The target was nuclear transport factor 2 like export factor 2, from Tetrapoda.

Target sequence: VITRLYTDDATLVWNGNAVSGQEALAKFFEMLPSSDFQVNSYDCQPVHEQATPNQTTVLVVTCGTVKFDGNKQQYFNQNFLLTEQTTNNNTVWKVMSDCLRFQESPISE

Starting minibinder: GEEEFEEFASRFSENFFREFEEEFRKELKKKGRKGDDSERFRRIISKNLRRLARKARKFARNQGRSSDEQNKRAGALFAALFFLYFRQQFARLK

In silico complex, binder last:
């Protein structure tokens, strides 16, 4: 179900681990443990044509905190490349690239 | 304006659930959910869609210079936020 939000050839890099294609993505999302995400901030920026020729693409970056079952809260950043598909006057956005990285808290003393 | 974007967000959600209703119901059954849990899940998602849409529209208004640019940024941001929220809520079902 959730993979319908992704393009057919979309890729996910989950904390350094690459997952490509609809079947692999479906299996990956089915295996994810319960999580509690809090998005603290986000930005979006259209991608220059040179990087994605003939496609309207928007970079969306998010960051915040996430807590998985039984684990301590972690900082994360996740970015998406979303492409616009327009048919019959309907606009649909799908993810073509998804990249998430867990982060340590900044070191301070 | 804002009413047009809220209609987009509502239609996005309705189309998502309608198009994948059978697959969605099967996945809820796999997680051991009853029929009333399925309706509760949809209600929770629907309740938050307007909030996500308003956040995306407000943010995009500050970033885009034209109405068209603002709408594209809002649409992409909403889709990303919807995906994150849906994934979180769906995973919480056991």
């Amino acid at each position: 179900v959730i993979t319908r939000l992704y393009t057919d050839d979309a890729t996910l890099v989950w904390n350094g681990n690459a997952v490509s294609g609809q079947e692999a993505l479906a299996k990956f999302f089915e295996m994810l443990p319960s999580s509690d995400f809090q998005v603290n901030s986000y930005d979006c920026q259209p991608v220059h044509e040179q990087a994605t020729p003939n496609q309207t693409t928007v970079l969306v970056v998010t960051c915040g905190t996430v807590k998985f079952d039984g684990n301590k809260q972690q900082y994360f950043n996740q970015n998406f490349l979303l492409t616009e598909q327009t048919t019959n006057n309907n606009t649909v956005w799908k993810v073509m690239s998804d990249c998430l990285r867990f982060q340590e808290s900044p070191i301070s003393e | 304006g804002e009413e047009e974007f809220e209609e987009f967000a509502s239609r996005f959600s309705e189309n998502f659930f309608r198009e994948f209703e059978e697959e969605f119901r099967k996945e809820l059954k796999k997680k051991g959910r009853k029929g009333d849990d399925s309706e509760r899940f949809r209600r929770i998602i629907s309740k938050n869609l307007r909030r996500l849409a308003r956040k995306a529209r407000k943010f995009a208004r500050n970033q885009g210079r034209s109405s068209d640019e603002q709408n594209k940024r809002a649409g992409a941001l909403f889709a990303a936020l919807f995906f994150l929220y849906f994934r979180q809520q769906f995973a919480r079902l056991k």

All structures and binding effects described here are computed predictions, not experimental measurements.

In the first round, the binder received glutamine in place of both Gly75 and Leu84, which likely favored complex formation. Both positions lay on its third helix. Gly75 had only grazed target Trp93, whereas Gln75 lay against it and formed a hydrogen bond. Gln84 exchanged leucine's contact with target Phe80 for a hydrogen bond to target Gln78. Glutamine can reach across a gap and pair its amide with a polar partner, which may have suited both sites. The pair was carried forward.

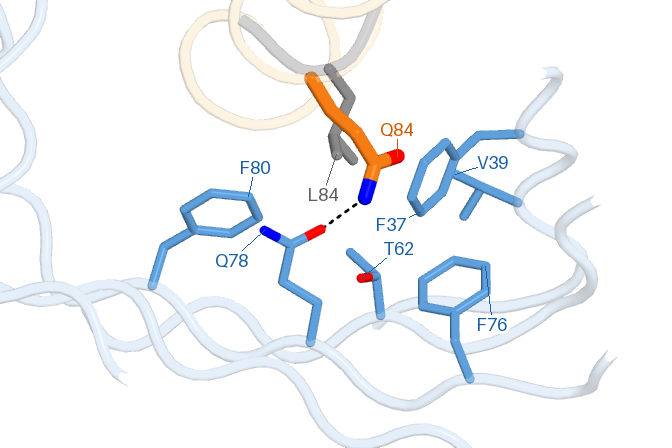
Glutamine in place of Leu84 near target Gln78 and Phe80, with the old side chain gray, the new one orange and target residues blue. In every panel, a dashed line is a polar contact in that particular model; a bond that most other predictions lack is treated as absent in the text.

The next round put glutamine in place of Arg11, tyrosine in place of Gln75, alanine in place of Leu81 and glycine in place of Ala91. Relative to the running best, predicted binding deteriorated. Gln11 lost arginine's hydrogen bond to the backbone of target Asn89, and Tyr75 made no lasting contact with target Trp93. Ala81 still reached target Tyr42 but no longer Val39. Glycine also tends to destabilize a helix, so there were several plausible causes.

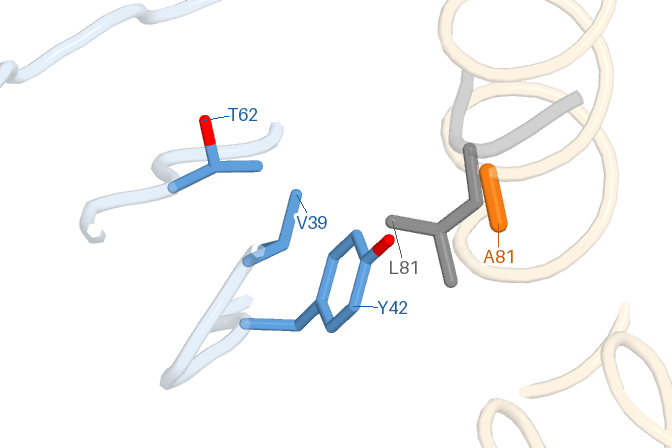
Alanine in place of Leu81, with target Val39, Tyr42 and Thr62.

When arginine was introduced in place of Lys58 and lysine in place of Arg92, the modelled complex was about as tight as before. Binder position 58 had no regular target partner in either form, and Lys92 kept the salt bridge to target Asp36. Either positive side chain seemed able to serve that aspartate. The running best stayed as it was.

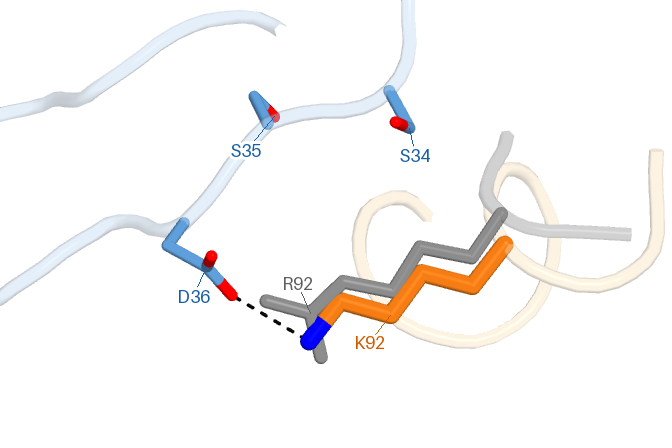
Lysine in place of Arg92, with target Ser34, Ser35 and Asp36.

Histidine in place of Phe16, with isoleucine in place of Gln88, was predicted to make the binder bind worse. His16, on the first helix, picked up a contact with target Leu5. Ile88 touched target Phe37 but gave up glutamine's hydrogen bond to that residue's backbone, along with contacts to Ser35 and Asp36. That loss need not have been the cause: Phe16 had no persistent target contact in the running best, but may have supported the binder's own fold.

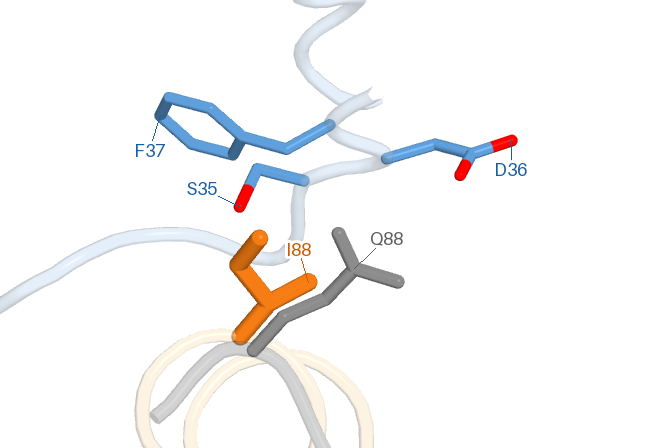
Isoleucine in place of Gln88, with target Ser35, Asp36 and Phe37.

Methionine in place of Phe20, tyrosine in place of Ile44, leucine in place of Arg73 and threonine in place of Phe83 together likely favored complex formation. Leu73 surrendered a hydrogen bond to the backbone of target Cys44, but settled against Cys44, Gln45 and Val58, a patch that could suit a nonpolar side chain. Phe83 had touched target Leu5, Leu82, Trp93 and Val95, while the smaller Thr83 sat against Leu5 and Tyr6. Met20 stayed beside target Val1 and Arg4, and Tyr44 remained outside the interface. Less bulk may have let the helices seat better, though no single replacement could be credited. All four entered the running best.

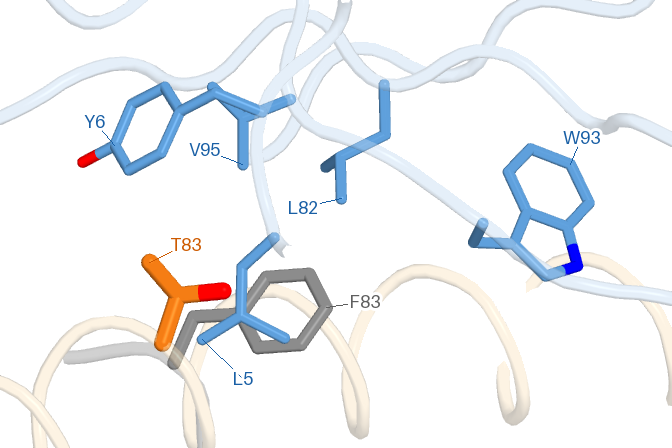
Threonine in place of Phe83, with target Leu5, Tyr6, Leu82, Trp93 and Val95.

With valine in place of Ala79 and alanine in place of Phe82, computed binding improved over the running best. Ala79 had scarcely reached target Leu82 and Trp93, and valine's extra methyl groups rested against both, plausibly filling a small hydrophobic gap. Ala82 lost phenylalanine's contact with target Leu5, but binder Phe12 now met that leucine. Binder Arg11 also engaged target Asn90 and the backbone of Thr91. Both replacements were kept.

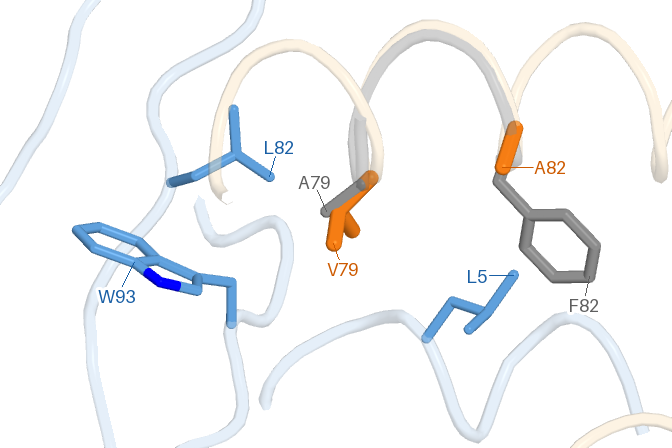
Valine in place of Ala79 and alanine in place of Phe82, with target Leu5, Leu82 and Trp93.

When asparagine was introduced in place of Arg11 and phenylalanine in place of Thr83, the predicted complex was weaker. Asn11 no longer held target Asn90 or Thr91. The restored Phe83 added contacts with target Ile2 and Phe80, yet neighboring binder Arg87 lost its contact with target Ile2 and its hydrogen bond to Tyr6. The ring may have crowded this region, so that touching more of the target did not mean fitting it better.

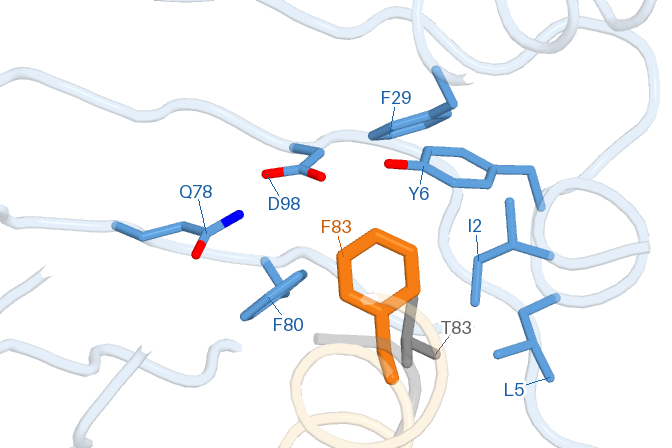
Phenylalanine in place of Thr83, with target Ile2, Leu5, Tyr6 and Phe80.

Aspartate in place of Glu19, valine in place of Ala76, glutamate in place of Arg87 and histidine in place of Arg92 made the binder a worse partner in the predictions. Asp19 preserved the salt bridge to target Arg4, and Val76 added target Leu82 to its neighbors. The clearest liabilities were electrostatic. Arg87 had paired with target Asp98, whereas Glu87 set a negative charge beside it. His92, shorter than arginine and usually uncharged, lost both the salt bridge to target Asp36 and the hydrogen bond to the Ser35 backbone.

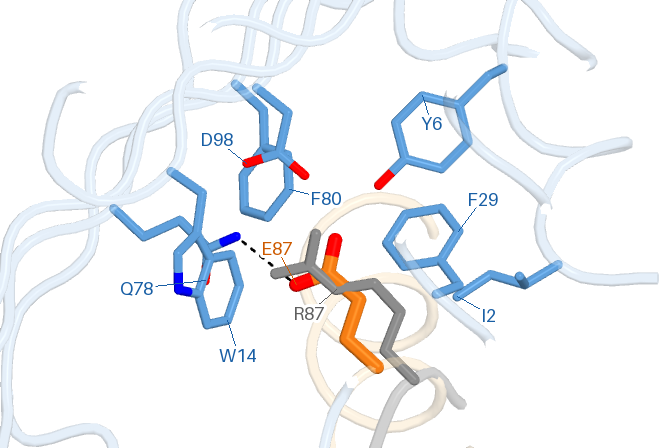
Glutamate in place of Arg87, with target Ile2, Tyr6, Phe29, Gln78 and Asp98.

Glycine in place of Arg11, methionine in place of Lys55, tryptophan in place of Phe59 and leucine in place of Phe90 likely left complex formation unaffected, and were not kept. On the second helix, Met55 leaned on target Tyr42, and Trp59 retained phenylalanine's contacts while adding a hydrogen bond to the Tyr42 backbone. Leu90 kept target Ile2 but not Val1, and Gly11 lost the arginine's contacts. Gains may have offset losses. Alternatively, Arg11 mattered little, which would point toward Phe83 as the problem in the seventh round.

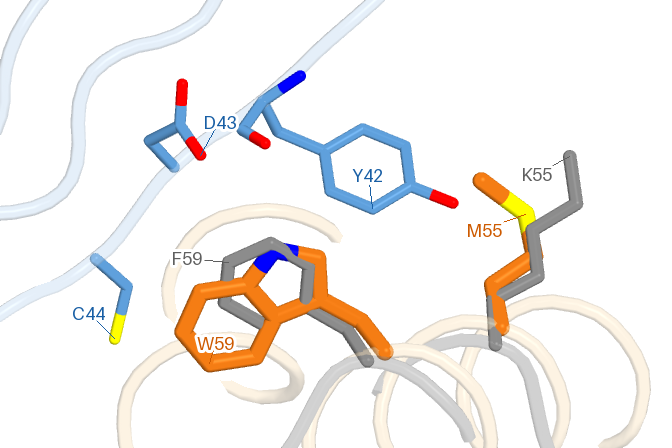
Tryptophan in place of Phe59 and methionine in place of Lys55, with target Tyr42, Asp43 and Cys44.

With leucine in place of Glu23 and isoleucine in place of Gln88, predicted binding persisted essentially unchanged, as did the running best. Leu23 let go of target Val1, and Ile88 again traded a backbone hydrogen bond for nonpolar contact with target Phe37. Since Ile88 was tolerated here, His16 became the likelier culprit in the fourth round, although the surrounding design had changed since then.

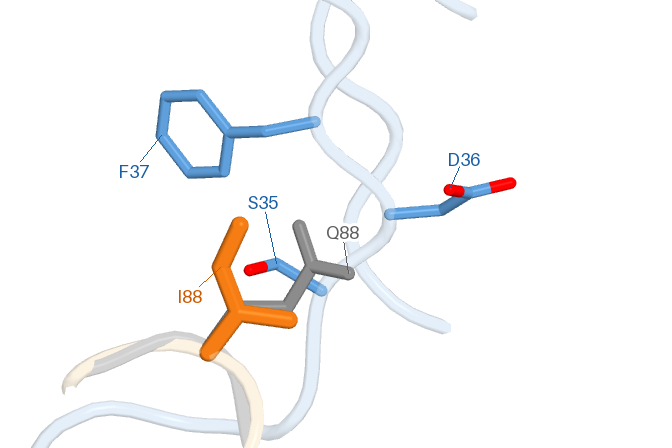
Isoleucine in place of Gln88, alongside target Ser35, Asp36 and Phe37.

When the binder took methionine in place of Gln63, serine in place of Leu77, phenylalanine in place of Leu81 and leucine in place of Lys94, the modelled complex was weaker. Met63 gained a closer contact with target Cys44, and Phe81 with Tyr42. Ser77, however, lost leucine's hold on target Tyr42 and only brushed Cys44 and Val60, while Leu94 dropped the contact with target Glu30. A small polar residue at binder position 77 may have left a hydrophobic surface poorly covered.

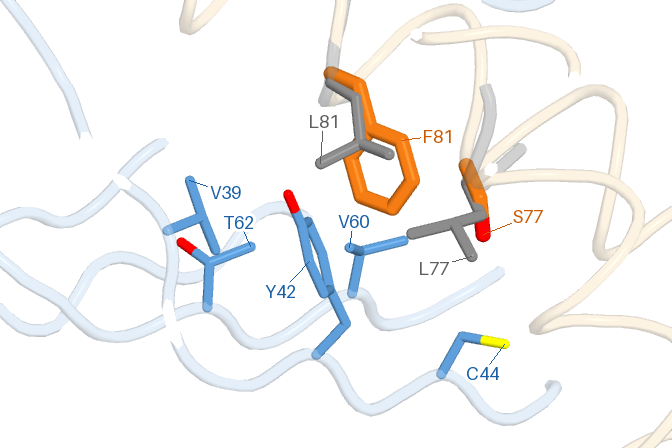
Phenylalanine in place of Leu81 and serine in place of Leu77, with target Tyr42, Cys44 and Val60.

Valine in place of Phe17, serine in place of Leu49, glutamine in place of Leu73 and methionine in place of Gln75 were predicted to make the binder hold the target less well. Gln73 kept target Cys44 but lost Gln45, Pro46 and Val58. Met75 stayed against target Trp93 without the hydrogen bond. Binder positions 17 and 49 had no steady partner on the target, but shrinking their hydrophobic side chains could have loosened the binder's core.

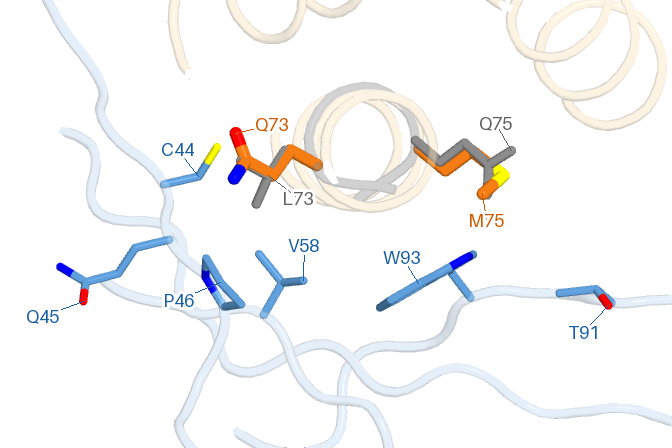
Glutamine in place of Leu73 and methionine in place of Gln75, with target Cys44, Pro46, Val58 and Trp93.

Methionine in place of both Phe59 and Leu73, histidine in place of Gln84 and glutamate in place of Phe86 likely disfavored complex formation. Met73 preserved leucine's contacts, and His84 kept the hydrogen bond to target Gln78 while touching more nonpolar neighbors. Met59 retained target Tyr42 but lost Asp43 and Cys44. Glu86 gained a salt bridge to target Arg4 but left Leu5. Removing the two aromatic rings may have cost more than an ion pair could return.

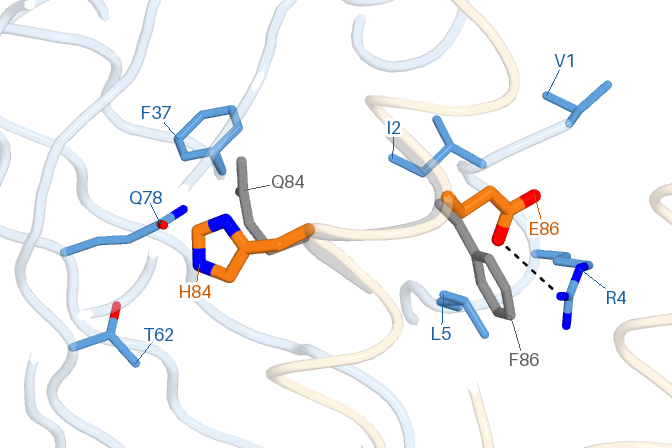
Histidine in place of Gln84 and glutamate in place of Phe86, with target Ile2, Arg4, Leu5, Phe37 and Gln78.

With arginine in place of Glu23 and leucine in place of Ala76, computed binding deteriorated sharply from the running best. Arg23 left target Val1 for a salt bridge with Glu30. Leu76 kept target Val58 and Trp93 and added Leu82, so the new contacts alone did not explain the drop. One inference was that alanine already filled the available space and leucine wedged the surfaces apart. Binder Arg11 and Met20 did lose target contacts, and the earlier design with Val76 had also fared worse, though neither round isolated this position.

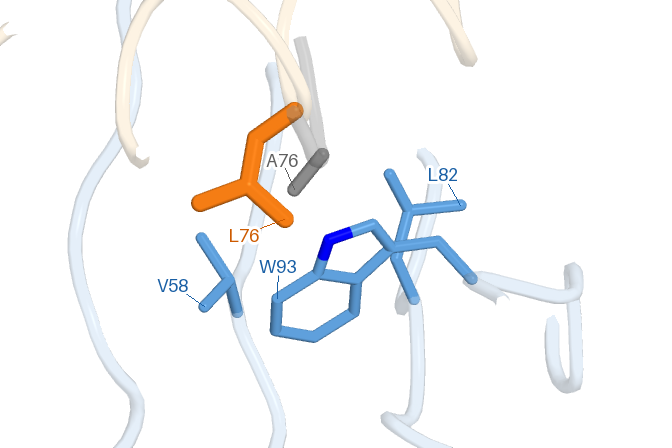
Leucine in place of Ala76, with target Val58, Leu82 and Trp93.

When glutamine was introduced in place of Asn48 and leucine in place of Phe90, the predicted complex was hardly different, and neither was adopted. Binder position 48 stayed clear of the target. Phe90 had covered target Val1 and Ile2, while Leu90 only skimmed Ile2. As in the ninth round, the ring near the binder's end appeared dispensable.

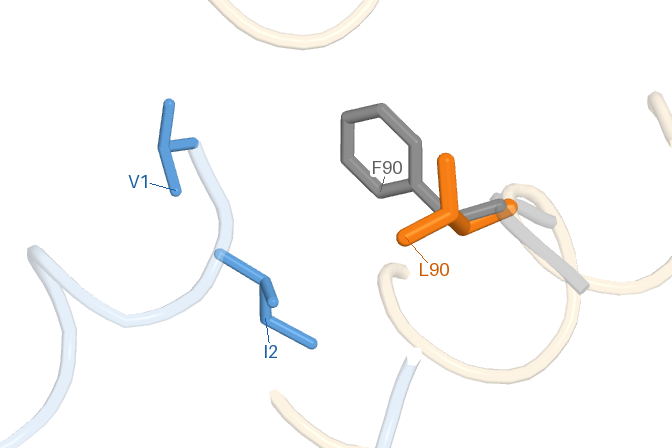
Leucine in place of Phe90, with target Val1 and Ile2.

Methionine in place of Lys55, with valine in place of Arg87, left the binder's expected affinity about the same, so the running best stood. Met55 again lay against target Tyr42. Val87 kept the nonpolar contacts with target Ile2 and Phe29, but lost the hydrogen bond to Tyr6 and the salt bridge to Asp98. Either those polar bonds contributed little overall, or new contacts made up for them.

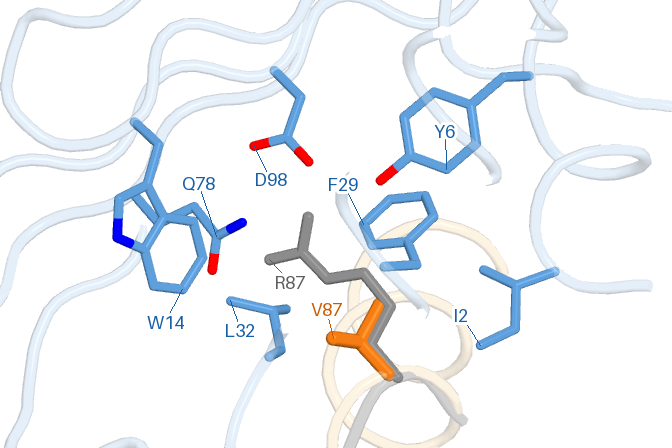
Valine in place of Arg87, with target Ile2, Tyr6, Phe29 and Asp98.

Valine in place of both Ala53 and Arg87 likely left complex formation unaffected, and was not carried forward. Val53 did not engage the target, and Val87 kept only target Phe29. Met55 was therefore not needed to offset the missing arginine. In both Val87 designs, binder Gln84 gained a hydrogen bond to target Thr62 and a contact with Phe80, which may have compensated.

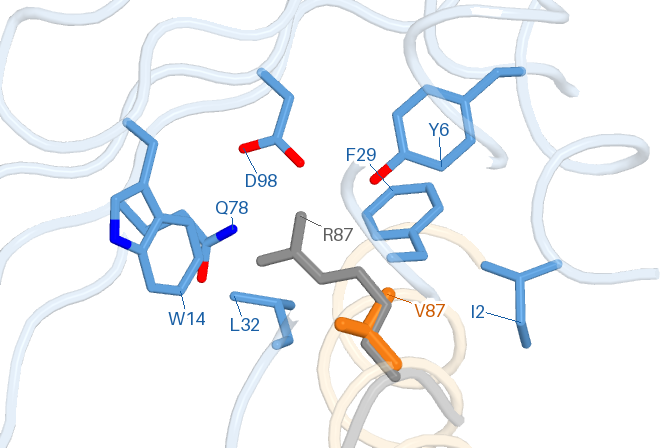
Valine in place of Arg87, alongside target Tyr6, Phe29, Gln78 and Asp98.

With aspartate in place of Gly64 and isoleucine in place of Gln88, modelled binding held level with the running best. Binder position 64, in a loop, had no stable target contact before or after. Ile88 once more rested on target Phe37 without the hydrogen bond, further suggesting that this bond was optional. Neither replacement was kept.

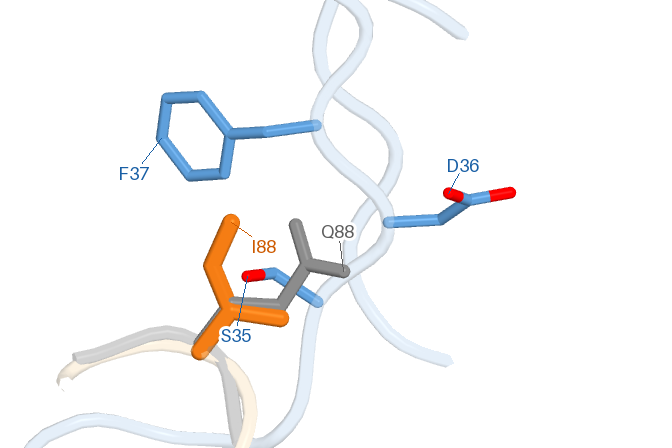
Isoleucine in place of Gln88, near target Ser35, Asp36 and Phe37.

The best design overall came from the sixth round and carried Met20, Tyr44, Leu73, Gln75, Val79, Ala82, Thr83 and Gln84. It was predicted to bind far better than the starting design, and its interface was modelled with confidence.

Final minibinder: GEEEFEEFASRFSENFFREMEEEFRKELKKKGRKGDDSERFRRYISKNLRRLARKARKFARNQGRSSDEQNKLAQALFVALATQYFRQQFARLK

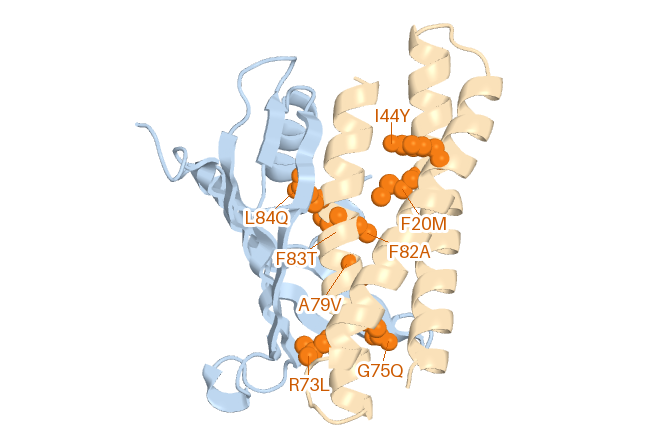
The whole final complex, with the target pale blue, the binder pale orange and side chains that differ from the start as orange spheres.

Although replacements were always tested in groups, the predictions favored a third helix closely fitted to the target's hydrophobic surface. That meant a nonpolar residue such as leucine at binder position 73 against target Cys44 and Val58, a small alanine at 76, valine at 79 against target Leu82 and Trp93, and a compact threonine at 83 beside target Leu5 and Tyr6. Binder Leu77 and an aromatic ring at 59 covered the region around target Tyr42, while Phe86 covered target Ile2 and Leu5. The favored polar partners were glutamine at 75 for target Trp93, glutamine at 84 for target Gln78, and a positive residue at 92 for target Asp36.

Binder positions 87, 88 and 90 tolerated aliphatic side chains. The predictions argued against extra bulk at 76 above all, and also against a large ring at 83, a negative charge facing target Asp98, and small or polar substitutes for the hydrophobic residues at 73, 77 and 86 or within the binder's likely core.